Interviewer: How does an antibody grip a site where charged, arginine-rich helices sit beside small nonpolar residues and exposed backbone? That is the problem posed by this anti-sigma factor antagonist from Actinomadura.

The target sequence: MTSADRPAPPTGLSRERRPGATVVALRGELDMATAPALREALRIALRDPGALVVIDLADVTFCDASGLALLVGTRRRTEREGAAVVLAAPRPHLARLLEISGLDRYFSVHRTVEAAGLAGPGGGSAAA

The starting antibody Fv, numbered sequentially along each chain: VH: QVQLQQSAAELARPGASVKMSCKASGYTFKYHRMHWVKQRPGQGLEWIGYIFTLQDEREYNQNFKDKTTLTADKSSSTAYMQLNSLTSEDSAVYYCARFPYRKNSHYWGQGTLVTVSA VL: DIVLTQSPASLAVSLGQRATISCRASESLSEDGDSYLNWFQQTPGQPPKLLIYGASNLDSGVPARFSGSGSGTDFSLNIHPMEEDDTAMYFCQQHLDLPLTFGGGTKLEIK

A model of the two together, with the target as the first chain:
Amino acid sequence: MTSADRPAPPTGLSRERRPGATVVALRGELDMATAPALREALRIALRDPGALVVIDLADVTFCDASGLALLVGTRRRTEREGAAVVLAAPRPHLARLLEISGLDRYFSVHRTVEAAGLAGPGGGSAAA
Amino acid sequence: QVQLQQSAAELARPGASVKMSCKASGYTFKYHRMHWVKQRPGQGLEWIGYIFTLQDEREYNQNFKDKTTLTADKSSSTAYMQLNSLTSEDSAVYYCARFPYRKNSHYWGQGTLVTVSA
Amino acid sequence: DIVLTQSPASLAVSLGQRATISCRASESLSEDGDSYLNWFQQTPGQPPKLLIYGASNLDSGVPARFSGSGSGTDFSLNIHPMEEDDTAMYFCQQHLDLPLTFGGGTKLEIK
Repeated sequence: MTSADRPAPPTGLSRERRPGATVVALRGELDMATAPALREALRIALRDPGALVVIDLADVTFCDASGLALLVGTRRRTEREGAAVVLAAPRPHLARLLEISGLDRYFSVHRTVEAAGLAGPGGGSAAA
Repeated sequence: QVQLQQSAAELARPGASVKMSCKASGYTFKYHRMHWVKQRPGQGLEWIGYIFTLQDEREYNQNFKDKTTLTADKSSSTAYMQLNSLTSEDSAVYYCARFPYRKNSHYWGQGTLVTVSA
Repeated sequence: DIVLTQSPASLAVSLGQRATISCRASESLSEDGDSYLNWFQQTPGQPPKLLIYGASNLDSGVPARFSGSGSGTDFSLNIHPMEEDDTAMYFCQQHLDLPLTFGGGTKLEIK
């Protein structure tokens, strides 16, 4: 059986705190049906986000215009709190959608969460 | 300890240019916007713009778009602001500032006084 | 541009009494229960100092005699009891949208 035969992961998010940053991993489908609940979950998860928010898209299996609007709205709200927002690890479909929509110039998009310049889990960064 | 150390006061003639600096320490420079604010003597505060090096982004108040140039050097954690074509209206204290967000203190530089006189 | 109108422009208050400064915005500064309005204090020759963020939250180390209230378009800074050290300029500032804008300031002094 290929991974295409499996049910999509349940839509949701998880949050991980790191030194000076918050990583939010989104899962499943980002669309008109899921966006309202995800918007509220992101609002709660990103209260006191540190200096940087990394939105980890590795487990996002589908995204449409409503999903893109969710990401844009999340960036706007989080930046009013003084934190920078970047995207990490979009799958090929979502990476293409970001490119076609021009949002790859609006967002800083990184291949991995680690490429966004974060210290690894549980470790502090060496002070310069 | 977060600090924003600004360059020394400038005395300049009309029509000249000046470039001032704001050196940041105690935090990761690229993850925070650096704002610039003008204050003429005895007057209010006027936002000039910001630079955000993580995304190579600059934003300007329309009133300052043709007057100012914002740059930065990530390796030295230093932001710069250049004022062009100086007039007496440009005589002011100029602050760099890191914006407060929830439960974090704001940080302002000590200010750089620019005096434009004939 | 969001215009912030402070009143009064100048205020003299006796020691121990209450000072109230108003800031009115040309459009709502509130979204999802959050208000994007700060209050700053500035003494002569010094940079501004944050007092209140999010309309009503005291910054760390700010005395409890300072309080902020309001939502939408109408906000107030309250100082009670007034002390000598509170003689300064006070500014509201919005960070909902660019350009960031400040109120015109209120000069507060001891009567």

Designer: The light chain mostly faces the arginines, while the heavy chain covers the neighbouring strands and loops. All structures and binding outcomes here are computational estimates, and none has been measured.

Interviewer: What happens with heavy F99->L / light L96->F?

Designer: Predicted affinity increases, and both mutations are kept. Heavy 99, in CDR-H3, has no consistent target contact either way. Light 96, in CDR-L3, still lies against target R80 and hydrogen-bonds to it through its own backbone. An aromatic ring may suit that arginine, but the pose shifts, and this pair cannot separate the two contributions.

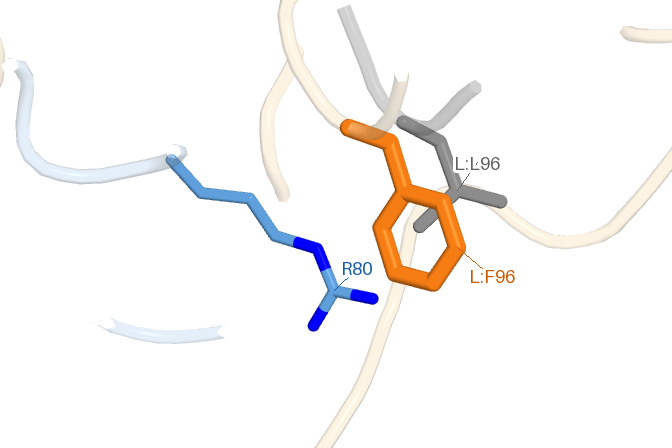
Light L96->F beside target R80, with the old side chain gray, the new one orange and the target blue. These views use one predicted model apiece and draw its polar contacts as dashes; a bond that most other predictions lack is treated as absent in the text.

Interviewer: And heavy Y101->F / light D32->Y?

Designer: That ranks lower than the best design so far. Heavy 101, in CDR-H3, keeps target E81 but loses R80. In CDR-L1, light Y32 touches target R39, R43 and R77, but the salt bridges from light D32 and E31 to R39 disappear. Lost charge pairing is a plausible cause, though either mutation could contribute.

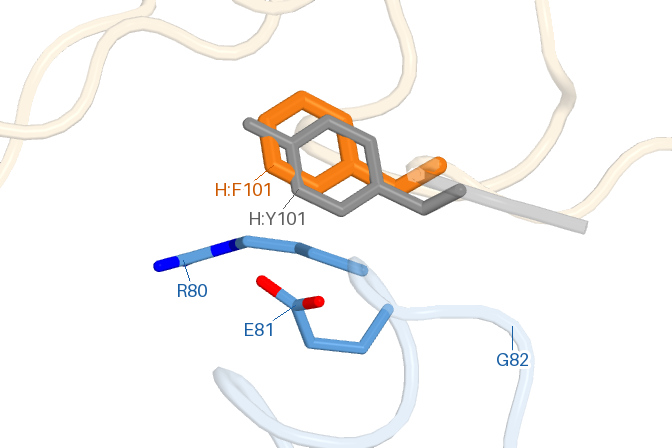
Heavy Y101->F with target R80, E81 and G82.

Interviewer: How about heavy Y101->Q / light Y36->D?

Designer: The design is far less likely to bind, by the model. Both tyrosines rest against target R80 beforehand, so removing them may strip away its support. The variant cannot be placed reliably, leaving its contacts unknown.

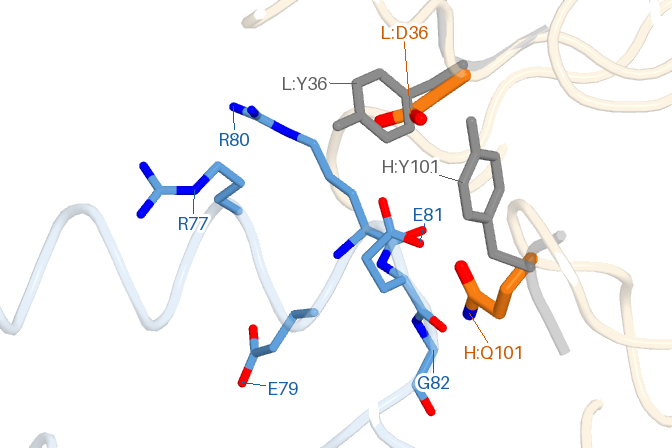
Heavy Y101->Q / light Y36->D laid onto the earlier pose, near target R77 and E79 to G82.

Interviewer: What does heavy F52->Y / heavy Q55->H do in CDR-H2?

Designer: It is predicted to bind worse. Either ring at heavy 52 meets target A84, while heavy 55 trades target V86 for S108. Leaving that strand residue may be the cost, but the pair does not establish it.

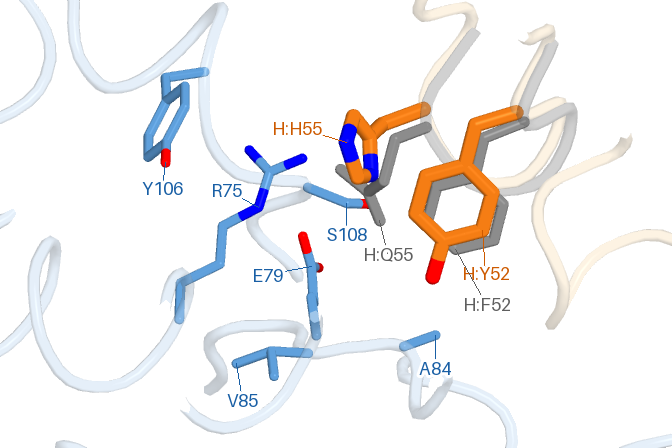
Heavy F52->Y / heavy Q55->H near target A84, V85 and S108, with the old binder laid onto the new pose.

Interviewer: And heavy Q55->H alone?

Designer: Predicted affinity decreases. Histidine leaves target V86 for R75, F107 and S108, and hydrogen-bonds to the backbone of V85 and S108. The antibody shifts, losing light H95's hydrogen bond to target R80 and light D97's salt bridge to target R76. The local gains seem to come at the light chain's expense.

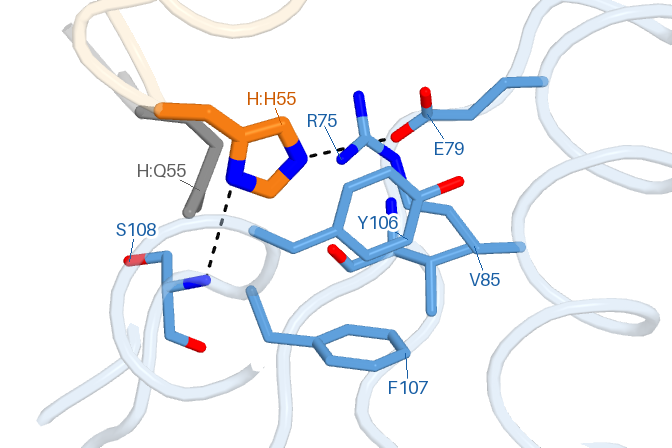
Heavy Q55->H near target R75, V85, F107 and S108, with the old binder laid onto the new pose.

Interviewer: What about heavy R33->K, in CDR-H1?

Designer: It ranks about the same and is not kept. Arginine hydrogen-bonds to the backbone of target G82, whereas lysine only grazes E79, A83 and A84. New contacts from heavy Y31 to target A127 and A128 might offset that loss.

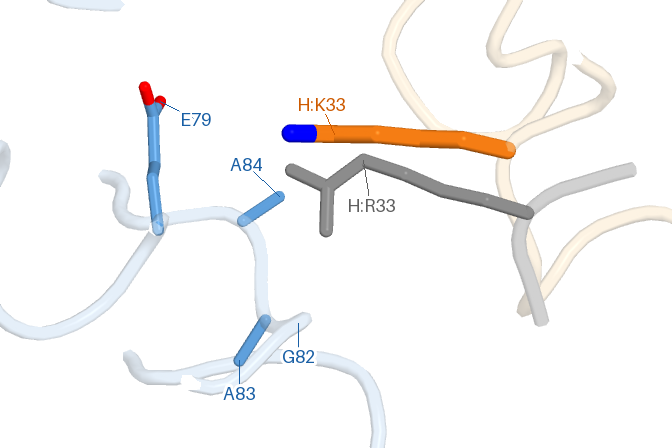
Heavy R33->K with target E79, G82, A83 and A84.

Interviewer: How does light E31->Y fare?

Designer: It is expected to be a much weaker binder. This CDR-L1 glutamate forms salt bridges with target R39 and R80, which neutral tyrosine cannot replace. No dependable pose emerges, suggesting that the charge helps anchor the antibody.

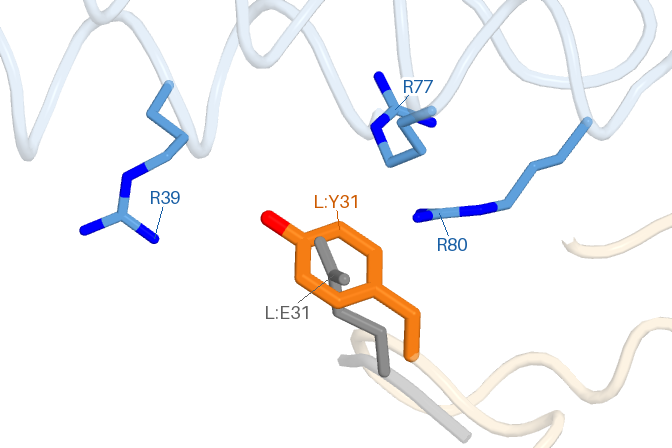
Light E31->Y with target R39, R77 and R80.

Interviewer: And next door, light D32->V?

Designer: The design is predicted to bind worse. Valine still touches target R43, but light 31 and 32 both lose their salt bridges to target R39. In the shifted pose, light E31 pairs with target R77 and light Y36 hydrogen-bonds to target E81, apparently without making up the difference.

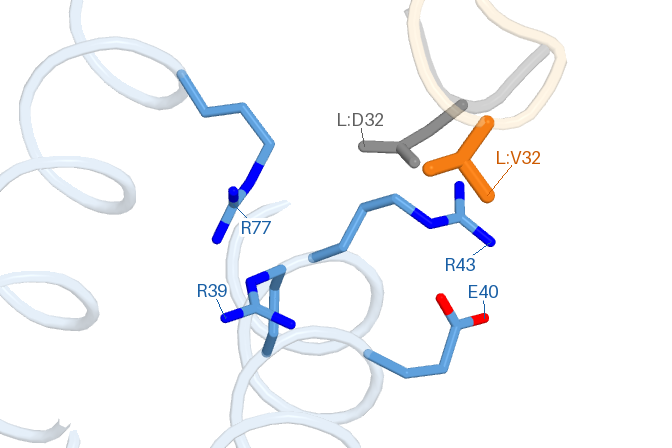
Light D32->V with target R39, E40, R43 and R77.

Interviewer: What comes of light D97->Y?

Designer: It ranks lower. The CDR-L3 aspartate forms a salt bridge with target R76, while tyrosine merely brushes R80. The added bulk seems a poor exchange for a charge pair.

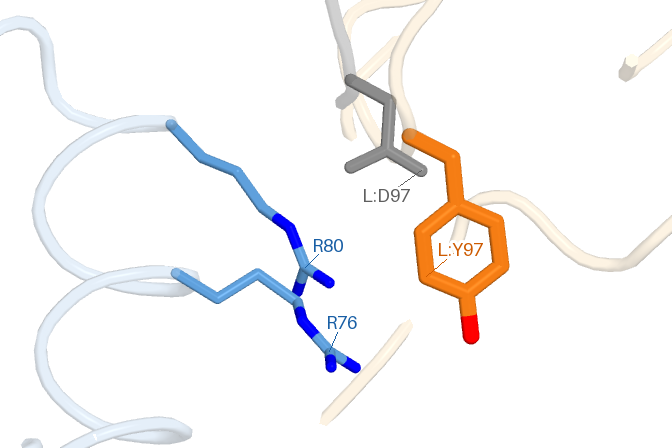
Light D97->Y with target R76 and R80.

Interviewer: What about heavy R33->K / light F96->L?

Designer: Predicted affinity falls. Heavy K33 touches target G82 without arginine's hydrogen bond, and light L96 makes the same kinds of contact with target R80 as phenylalanine. Because the lysine alone changes little, the comparison points to the light 96 ring, perhaps because its flat face suits arginine's charged group.

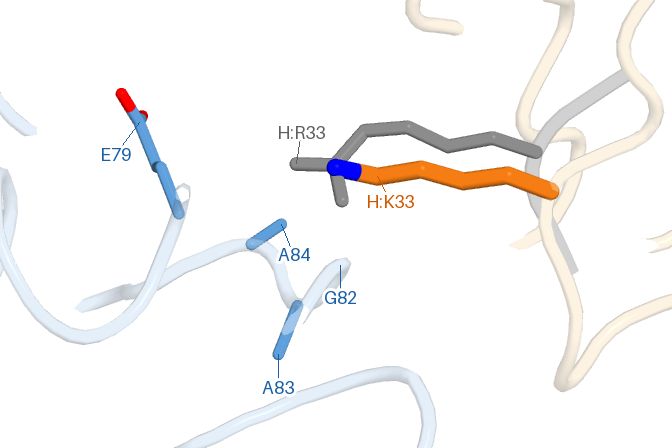
Heavy R33->K beside target E79 and G82 to A84.

Interviewer: And light Y36->K, in CDR-L1?

Designer: That is predicted to bind far worse. Lysine gains a salt bridge to target E81 but gives up tyrosine's contact with R80. Light E31 and D32 also lose target R39, and light D34 loses target R47. A positive charge may disturb this acidic loop, though the missing ring could matter too, as the earlier design with aspartate here also lacks it.

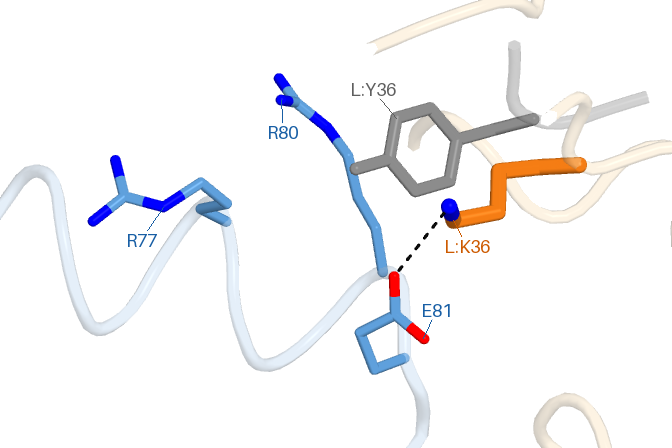
Light Y36->K with target R77, R80 and E81.

Interviewer: What happens with heavy Y101->E?

Designer: It is expected to be a stronger binder and becomes the best design so far. Tyrosine lies against target R80 and E81, while glutamate sits against G82. Heavy L54 now reaches target A51, although light D34 loses its salt bridge to target R47 and light H95 its hydrogen bond to target R80. Light D34 also escapes the like charge of target E81. The new glutamate forms no salt bridge, so the benefit may be indirect; the contacts do not settle it.

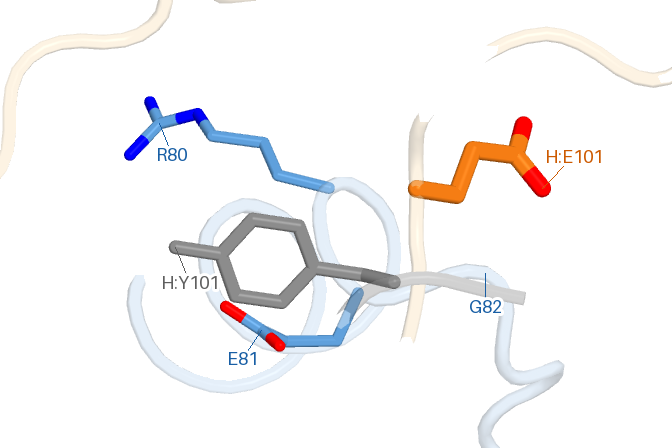
Heavy Y101->E with target R80, E81 and G82.

Interviewer: How about light F96->R?

Designer: By the model, it is less likely to bind. The backbone hydrogen bond to target R80 survives, but the ring's contact gives way to a nearby positive charge, which probably repels that arginine.

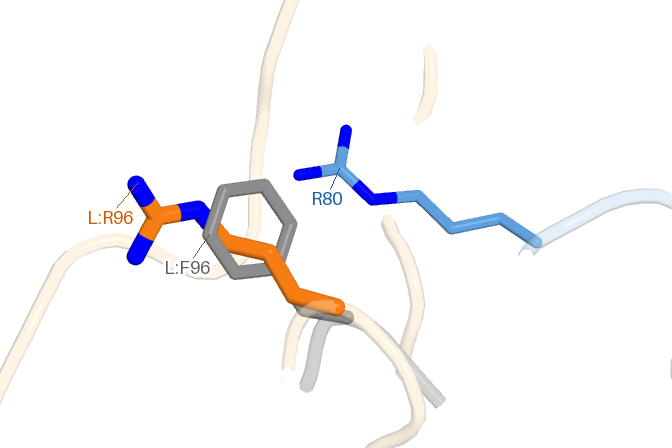
Light F96->R beside target R80.

Interviewer: And heavy L54->I, in CDR-H2?

Designer: The design ranks higher, so this mutation carries forward. Both isomers touch target A51, and heavy F52 gains contact with target A83. Branching closer to the backbone may seat the loop more snugly on these alanines.

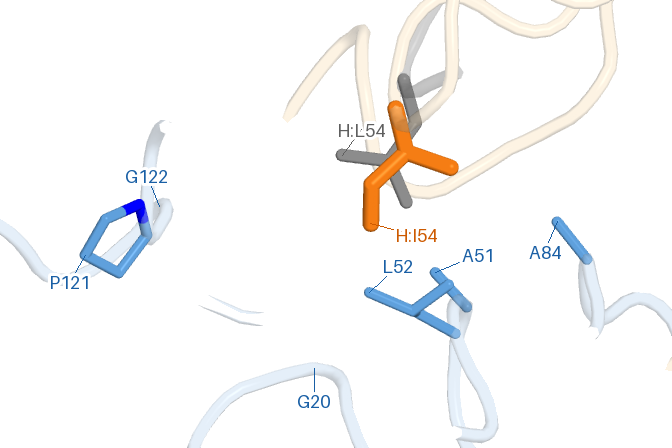
Heavy L54->I with target G20, A51, L52 and A84.

Interviewer: What does heavy F52->Y do by itself?

Designer: Predicted affinity is essentially unchanged, so phenylalanine stays. Tyrosine keeps the contacts with target A51, A83 and A84 and adds hydrogen bonds to the backbone of A51 and G82. Heavy R33 and light H95 also gain bonds to the target backbone. Such bonds may only repay the cost of taking polar groups out of water.

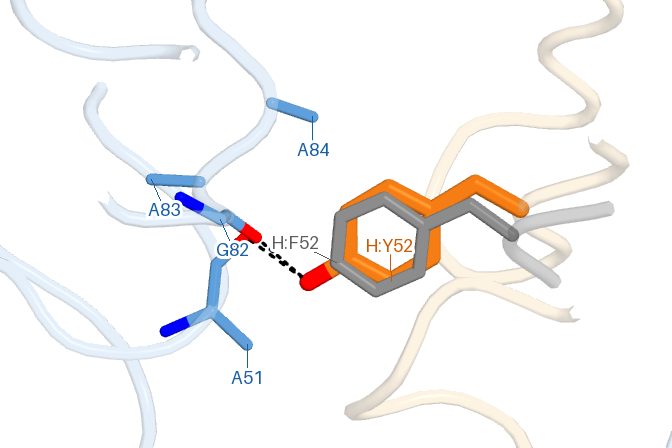
Heavy F52->Y with target A51, G82, A83 and A84.

Interviewer: Which design is best overall?

Designer: The one carrying heavy L54->I / heavy F99->L / heavy Y101->E / light L96->F. It is predicted to bind far better than the start, with a confidently modelled interface.

Its sequence: VH: QVQLQQSAAELARPGASVKMSCKASGYTFKYHRMHWVKQRPGQGLEWIGYIFTIQDEREYNQNFKDKTTLTADKSSSTAYMQLNSLTSEDSAVYYCARLPERKNSHYWGQGTLVTVSA VL: DIVLTQSPASLAVSLGQRATISCRASESLSEDGDSYLNWFQQTPGQPPKLLIYGASNLDSGVPARFSGSGSGTDFSLNIHPMEEDDTAMYFCQQHFDLPLTFGGGTKLEIK

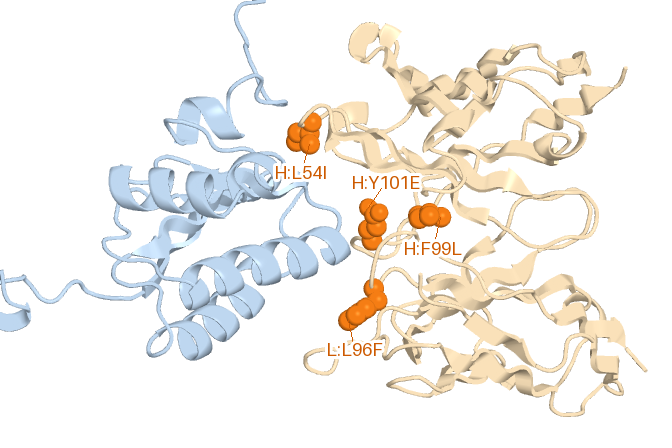
The whole final complex, with the target pale blue, the binder pale orange and side chains that differ from the start as orange spheres.

Interviewer: So what does this target want from a binder?

Designer: The predictions favor acids facing its arginines: light E31 for target R39 and R80, light D32 for target R39, and light D97 for target R76. They also favor aromatic rings against target R80, at light 36 and 96.

On the heavy chain, they favor phenylalanine or tyrosine at 52 and isoleucine at 54 over the target's alanines, glutamine at 55 by target V86, and glutamate at 101 by target G82. Heavy 33 tolerates arginine or lysine.

They disfavor replacing those light-chain acids with neutral, greasier residues, putting positive charge at light 36 or 96, and placing histidine at heavy 55. Extra contacts alone do not ensure higher predicted affinity, so judge each mutation by what the whole interface gains and loses.